Client: The target is a maleylpyruvate isomerase family mycothiol-dependent enzyme from Micrococcales.

Target sequence: MVSIDRFRAASALFVQVVESVPPEAWSSPGLGTWDVRGLVGHTARALITVSEYLGLDEPGSVSIDTAADYYGTLYLVYTNPEAIQRRGVEVGESLGDDPVARVRLLRDRAIALVEAQPPGRVVSIGGLGILLEEYLHTRVFELVVHSMDIGRALGVPVTVPADLVEATATLAAGIAARTGKGEQLLMALTGRAALPPDFSVV

Starting minibinder: SRTLAEKADILAQLIIMYMELNGLEEPKKRFKKAVAKTKKRQGKITLDEVLDIAREVLKDYPEAKQFLSRLAAMAEKMKQ

Predicted structure:
Amino acid sequence: MVSIDRFRAASALFVQVVESVPPEAWSSPGLGTWDVRGLVGHTARALITVSEYLGLDEPGSVSIDTAADYYGTLYLVYTNPEAIQRRGVEVGESLGDDPVARVRLLRDRAIALVEAQPPGRVVSIGGLGILLEEYLHTRVFELVVHSMDIGRALGVPVTVPADLVEATATLAAGIAARTGKGEQLLMALTGRAALPPDFSVV
Amino acid sequence: SRTLAEKADILAQLIIMYMELNGLEEPKKRFKKAVAKTKKRQGKITLDEVLDIAREVLKDYPEAKQFLSRLAAMAEKMKQ
């Protein structure tokens, strides 16, 4: 299944980037108000939530149809950046004295749980159902984008496999379409207009 | 494939999620109570009734203005 293969590859990319963090860089600026540790903590939630949500009862129906719809839903409900920032700090601290080892364990657990699921498994996000394979596309997006953010924070190039670049860029376009930014993105990607420096679909 | 009643339940769950994420415990309690009361009275709840309850419980929360605007737009799309 392509979603599992991509999740495996994106998780491997994230572990590789975390393995490259010099010990002194964990307290260096990461992204926004996060240092590198907080950024890694936020990114690790892409693995933690997989294991957590697969531990919950399967919801009775699918309410969120696609990975792009998931982000449209979150855009609607996630309006408190301070809570998101705080969670990244908390998870970063929970990684402990050996964050590489912790991230490897989180990766191994998440992959093992995903591989144990039957086709069509549904996960619950705040009481709303989404197919696991669509949820994994969102985790791939988080793992890839934030691995690139960590690389930028460290001044280190991150080589993202071409398949993952395609998958995450495709999802980003779907998010733009669902958040009122689709036409703006089309004009930019076809060379008709520039994007503002702070343009974001997430 | 979804009925309007199922869509209204989804919209209500989104509102609850928003309130949980933003620590709005008092509005959440009022919202849940009002939704349950409406369902007890008539067996189901409509998209417009869900929106009206959300607007009422959040009327004194200016930080919720954008959420309510986006929610109303989503509810219109759900009507087809």
């Amino acid at each position: 299944m392509v979603s599992i293969d991509r999740f495996r590859a994106a998780s491997a990319l994230f572990v590789q980037v975390v393995e490259s963090v010099p010990p002194e860089a964990w307290s260096s600026p990461g992204l926004g108000t996060w240092d590198v540790r907080g950024l890694v903590g936020h990114t690790a939630r892409a693995l933690i939530t997989v294991s957590e949500y697969l531990g919950l009862d399967e919801p009775g129906s699918v309410s969120i149809d696609t990975a792009a719809d998931y982000y449209g839903t979150l855009y609607l409900v996630y309006t408190n950046p301070e809570a998101i920032q705080r969670r990244g700090v908390e998870v970063g601290e929970s990684l402990g004295d050996d964050p590489v080892a912790r991230v490897r364990l989180l990766r191994d657990r998440a992959i093992a749980l995903v591989e144990a699921q039957p086709p069509g498994r549904v996960v619950s996000i705040g009481g709303l159902g989404i197919l696991l394979e669509e949820y994994l596309h969102t985790r791939v997006f988080e793992l890839v984008v934030h691995s690139m953010d960590i690389g930028r924070a460290l001044g280190v190039p991150v080589t993202v496999p071409a398949d993952l670049v395609e998958a995450t860029a495709t999802l980003a376009a779907g998010i733009a379409a669902r958040t009122g930014k689709g036409e703006q993105l089309l004009m930019a990607l076809t060379g008709r207009a520039a994007l503002p420096p702070d343009f974001s679909v997430v | 494939s979804r009925t309007l009643a199922e869509k209204a339940d989804i919209l209500a769950q989104l509102i609850i999620m928003y309130m949980e994420l933003n620590g709005l415990e008092e509005p959440k309690k009022r919202f849940k109570k009002a939704v349950a009361k409406t369902k007890k009275r008539q067996g189901k709840i409509t998209l417009d009734e869900v929106l009206d309850i959300a607007r009422e419980v959040l009327k004194d929360y200016p930080e919720a203005k954008q959420f309510l605007s986006r929610l109303a737009a989503m509810a219109e799309k759900m009507k087809q």

Consultant: Every structure and effect on binding discussed here is computed, not measured.

Client: How does predicted affinity change with the binder edits Y18A and L21F?

Consultant: Predicted affinity falls. On helix 1, A18 still touches target V77, and F21 still meets target V77 and Y78, but binder L14 and F67 lose target L76. Removing one ring and adding another may shift how the helix sits, though neither edit can be blamed alone. The start remains the parent sequence.

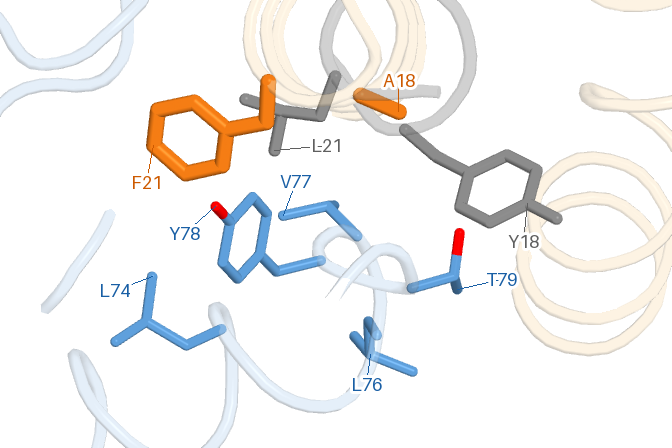
Y18A and L21F are shown near target L76, V77 and Y78, with old side chains gray, new ones orange and target residues blue. The close-ups each come from a single predicted structure, whose polar contacts are dashed; a bond that most other predictions lack is treated as absent in the text.

Client: Is the design a worse binder than the parent sequence after N22H?

Consultant: No, it is predicted to bind about the same. On helix 1, N22 only grazes target V77, T79 and N80, while histidine forms a hydrogen bond to T79. That bond brings no evident benefit, and the edit is not kept.

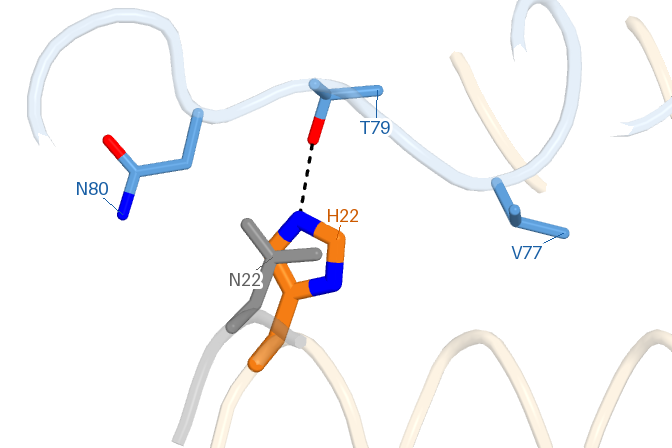
N22H is shown with target V77, T79 and N80.

Client: Is R2P deleterious to binding?

Consultant: Yes, it is predicted to be deleterious. R2, in a binder loop, makes a hydrogen bond to the backbone of target V62 and a salt bridge with target D65. Proline can supply neither and has no stable contact, which probably explains the loss.

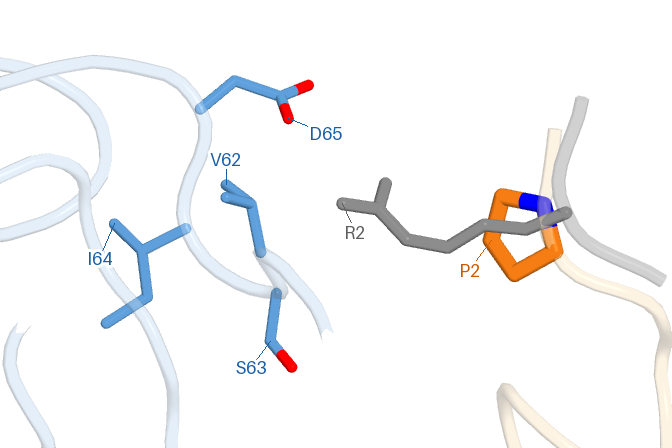
R2P is shown with target V62, S63, I64 and D65.

Client: Is the Y18I design a stronger binder than the parent sequence, or a weaker one?

Consultant: A far weaker one, by prediction. Binder Y18 rests against target V77, but the isoleucine design cannot be placed reliably, so its contacts are unknown. A side chain that branches next to the backbone may fit this helical position poorly.

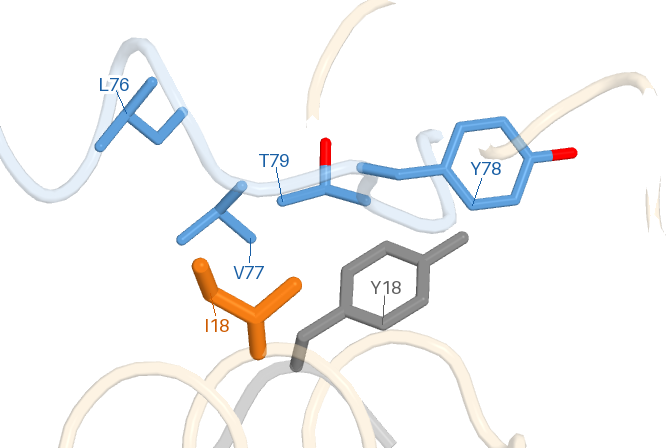
Y18I is shown with target L76, V77, Y78 and T79.

Client: Can the L14Y design out-bind the parent sequence?

Consultant: No, it is expected to fall short. At this helix 1 position, leucine and tyrosine both touch target T73, L76 and L128, so the contacts do not explain the drop. The larger ring with its polar hydroxyl may suit this mostly nonpolar patch less well.

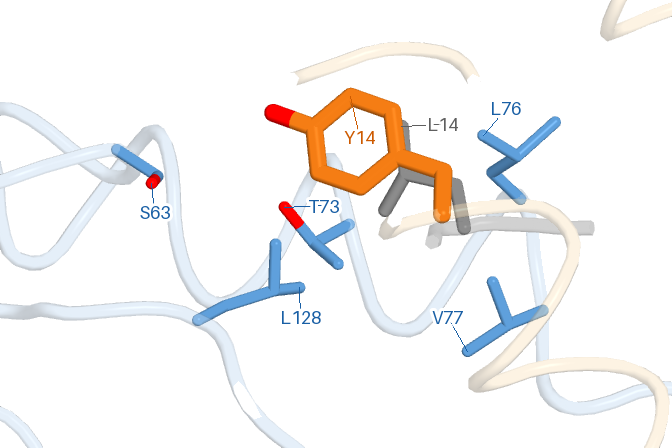
L14Y is shown with target T73, L76 and L128.

Client: What happens to predicted affinity with R2S and R70F?

Consultant: Predicted affinity falls sharply, and no reliable binding arrangement emerges. In the parent sequence, R2 holds target V62 and D65, while R70 on helix 4 lies against target Y75 and hydrogen-bonds to it. Serine lacks arginine's charge and reach, and a phenylalanine ring cannot make those bonds, so both edits may contribute.

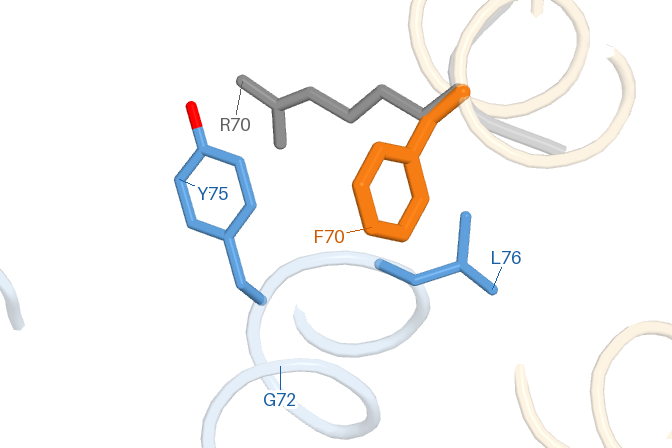
R70F is shown near target G72, Y75 and L76, with the variant laid onto the parent sequence's pose.

Client: Does M74Q make a worse binder than the parent sequence?

Consultant: No, it is predicted to bind better. On helix 4, glutamine touches target L76 as methionine does. Elsewhere, binder Q13 gains a hydrogen bond to the backbone of target G126 and contact with target G127, while binder L14 and L71 lose L76. The benefit may therefore come from a small resettling of the interface. This design becomes the parent sequence.

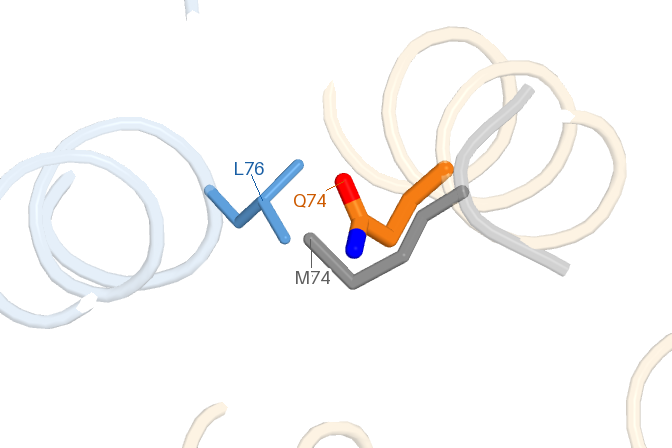
M74Q is shown with target L76.

Client: Are Q13N and Y18M together deleterious to binding?

Consultant: Yes, severely so in the prediction. The shorter N13 on helix 1 stays against target G127 and L128 but loses the bond to G126. M18 keeps target V77. Binder M17, F67 and R70 also lose their packing against target G126, L76 and Y75, respectively. The loosening is widespread, and the two edits' shares cannot be separated.

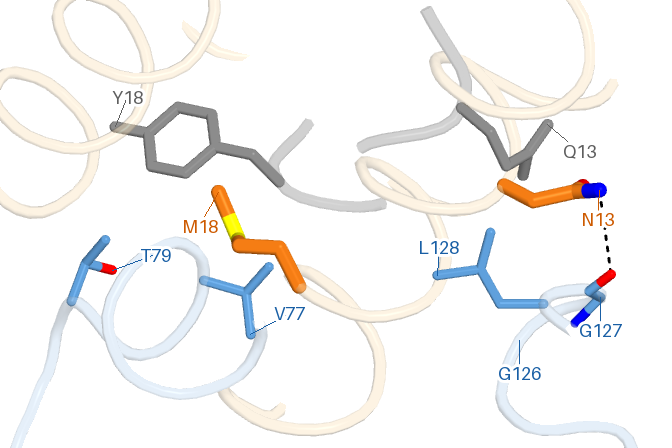
Q13N and Y18M are shown with target V77, G126, G127 and L128.

Client: Which better describes the Y18F design, stronger or weaker than the parent sequence?

Consultant: Neither; its modelled binding is about equivalent. Without the hydroxyl, the ring touches target T79 instead of V77, and binder L14 loses target T73. The hydroxyl seems dispensable when the ring remains. The parent sequence keeps Y18.

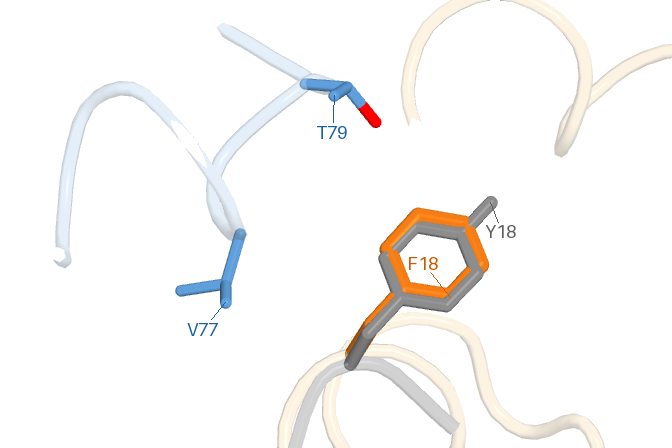
Y18F is shown with target V77 and T79.

Client: Can a design with L14I and Q66V out-bind the parent sequence?

Consultant: Yes, it is predicted to. Binder position 14 trades target T73 and L128 for L76. On helix 4, Q66 has no stable contact, whereas valine meets target T79. Either edit could improve the nonpolar fit, and both join M74Q in the new parent sequence.

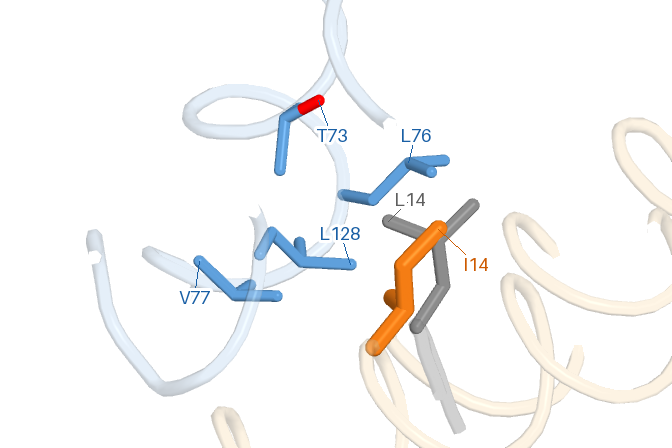
L14I is shown with target T73, L76, V77 and L128.

Client: Describe the change in predicted affinity from F67Y and R70L.

Consultant: Predicted affinity falls steeply. On helix 4, position 67 keeps target L76 but loses V77. Leucine at 70 also keeps L76, but gives up arginine's contact with target Y75, including the backbone hydrogen bond. Binder I14 moves from target L76 to T73, and binder M17 gains target L74, while binder Y18 and L21 lose target V77 and Y78, respectively. Losing Y75 is a plausible cause, though the added hydroxyl may matter too.

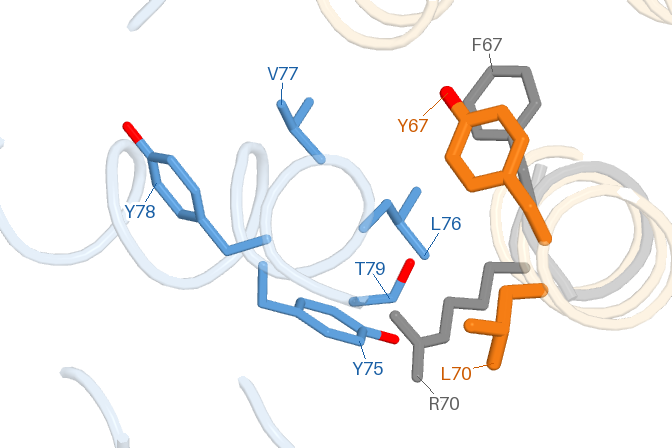
F67Y and R70L are shown with target Y75, L76 and V77.

Client: Is the binder worse than the parent sequence after I10L and Q13H?

Consultant: Yes, its computed binding is far worse. On helix 1, I10 sits against target S63, whereas leucine only skims S63 and L128. H13 keeps target L128 but loses G127 and the bond to G126. Binder R2 gains a hydrogen bond to the S63 backbone, apparently too little to offset the looser fit along the helix.

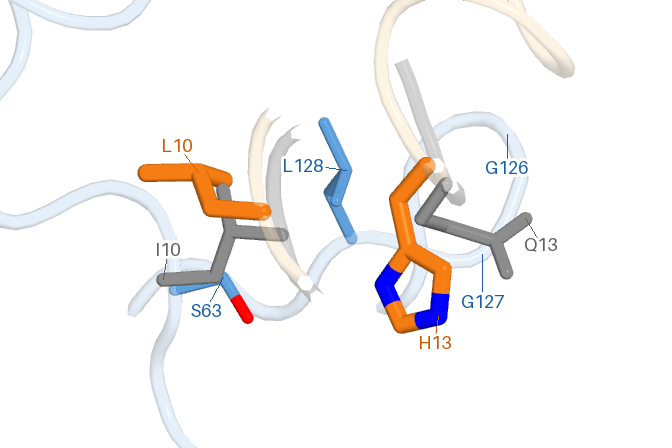
I10L and Q13H are shown with target S63, G126, G127 and L128.

Client: Is combining Q13N with F67W deleterious to binding?

Consultant: Yes, it is predicted to be strongly deleterious. N13 bonds to the backbone of target G127 instead of G126. W67 exchanges packing against target L76 and V77 for a hydrogen bond to the L76 backbone and contact with T79. Binder I14 loses L76, while binder R2 and M17 gain target S63 and L128, respectively. The new contacts may not repay the lost nonpolar packing, though neither edit is isolated here.

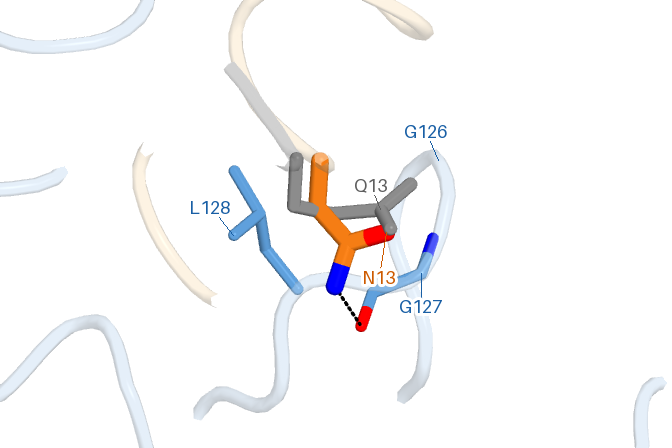
Q13N is shown with target G126, G127 and L128.

Client: Does D9N give a stronger or a weaker binder than the parent sequence?

Consultant: Neither; it is expected to bind about equally well. Neither side chain at this helix 1 position has a lasting target contact, which may be why removing the charge matters little. Binder R2 gains contact with target S63, but the edit is not carried forward.

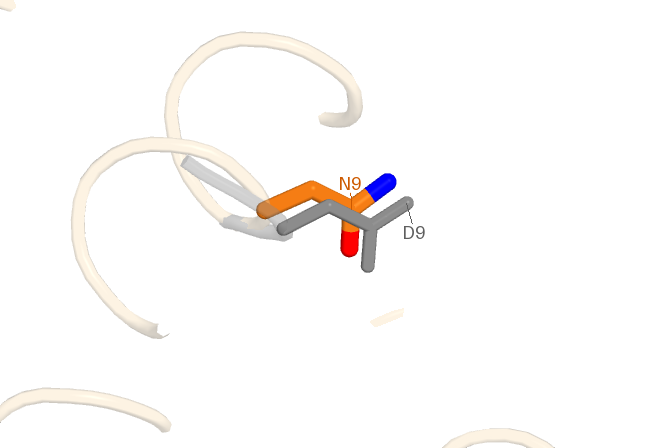
D9N is shown with no target residue close enough to draw.

Client: Can the design with T38V and V66K out-bind the parent sequence?

Consultant: No, the prediction is roughly a tie. Position 38 on helix 2 does not engage the target with either residue, and lysine at 66 touches target T79 as valine does, perhaps through its hydrocarbon stem. The parent sequence stays unchanged.

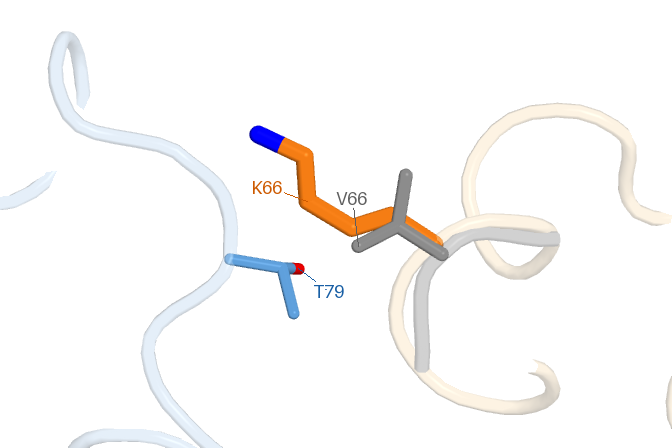
V66K is shown with target T79.

Client: How do R2L and L21M change predicted affinity?

Consultant: Predicted affinity falls a long way. Leucine at binder position 2 loses the hydrogen bond to target V62 and the salt bridge with target D65, while M21 preserves leucine's contacts with target V77 and Y78. As with R2P, the missing arginine is a likely cause, although L21M may add to the loss. Neither edit is kept.

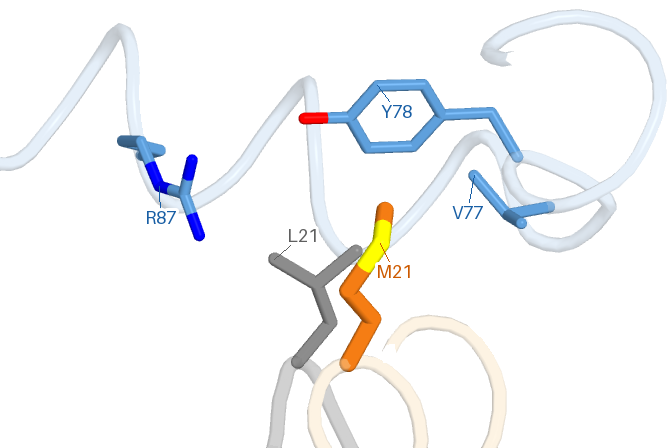
L21M is shown with target V77, Y78 and R87.

Client: Which design ranks best overall?

Consultant: The one carrying L14I, Q66V and M74Q. It is predicted to bind far better than the start, and its interface is modelled with confidence.

Its sequence is: SRTLAEKADILAQIIIMYMELNGLEEPKKRFKKAVAKTKKRQGKITLDEVLDIAREVLKDYPEAKVFLSRLAAQAEKMKQ

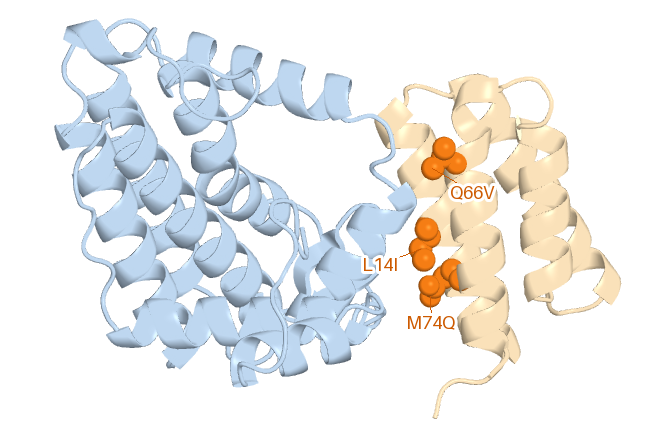
The whole final complex is shown with the target pale blue, the binder pale orange and side chains that differ from the start as orange spheres.

Client: What does this target want from a binder?

Consultant: The predictions favor nonpolar cover for target L76, V77 and Y78, supplied by binder I14, M17, Y18, L21 and F67. They prefer an aliphatic side chain at 14 and an aromatic one at 18, either tyrosine or phenylalanine. Binder I10 meets target S63, valine or lysine at 66 meets target T79, and glutamine is favored over methionine at 74.

Around that patch, they favor three long polar side chains that reach the target's backbone: binder R2 to target V62, with a salt bridge to D65; binder Q13 to target G126; and binder R70 to target Y75.

They disfavor proline at 2, tyrosine at 14 and isoleucine at 18. Designs replacing binder I10, Q13, L21, F67 or R70 also fare poorly, though that evidence comes only from paired edits. An extra hydrogen bond does not by itself raise predicted affinity, so the better prospect is to keep the nonpolar patch and its polar anchors engaged together.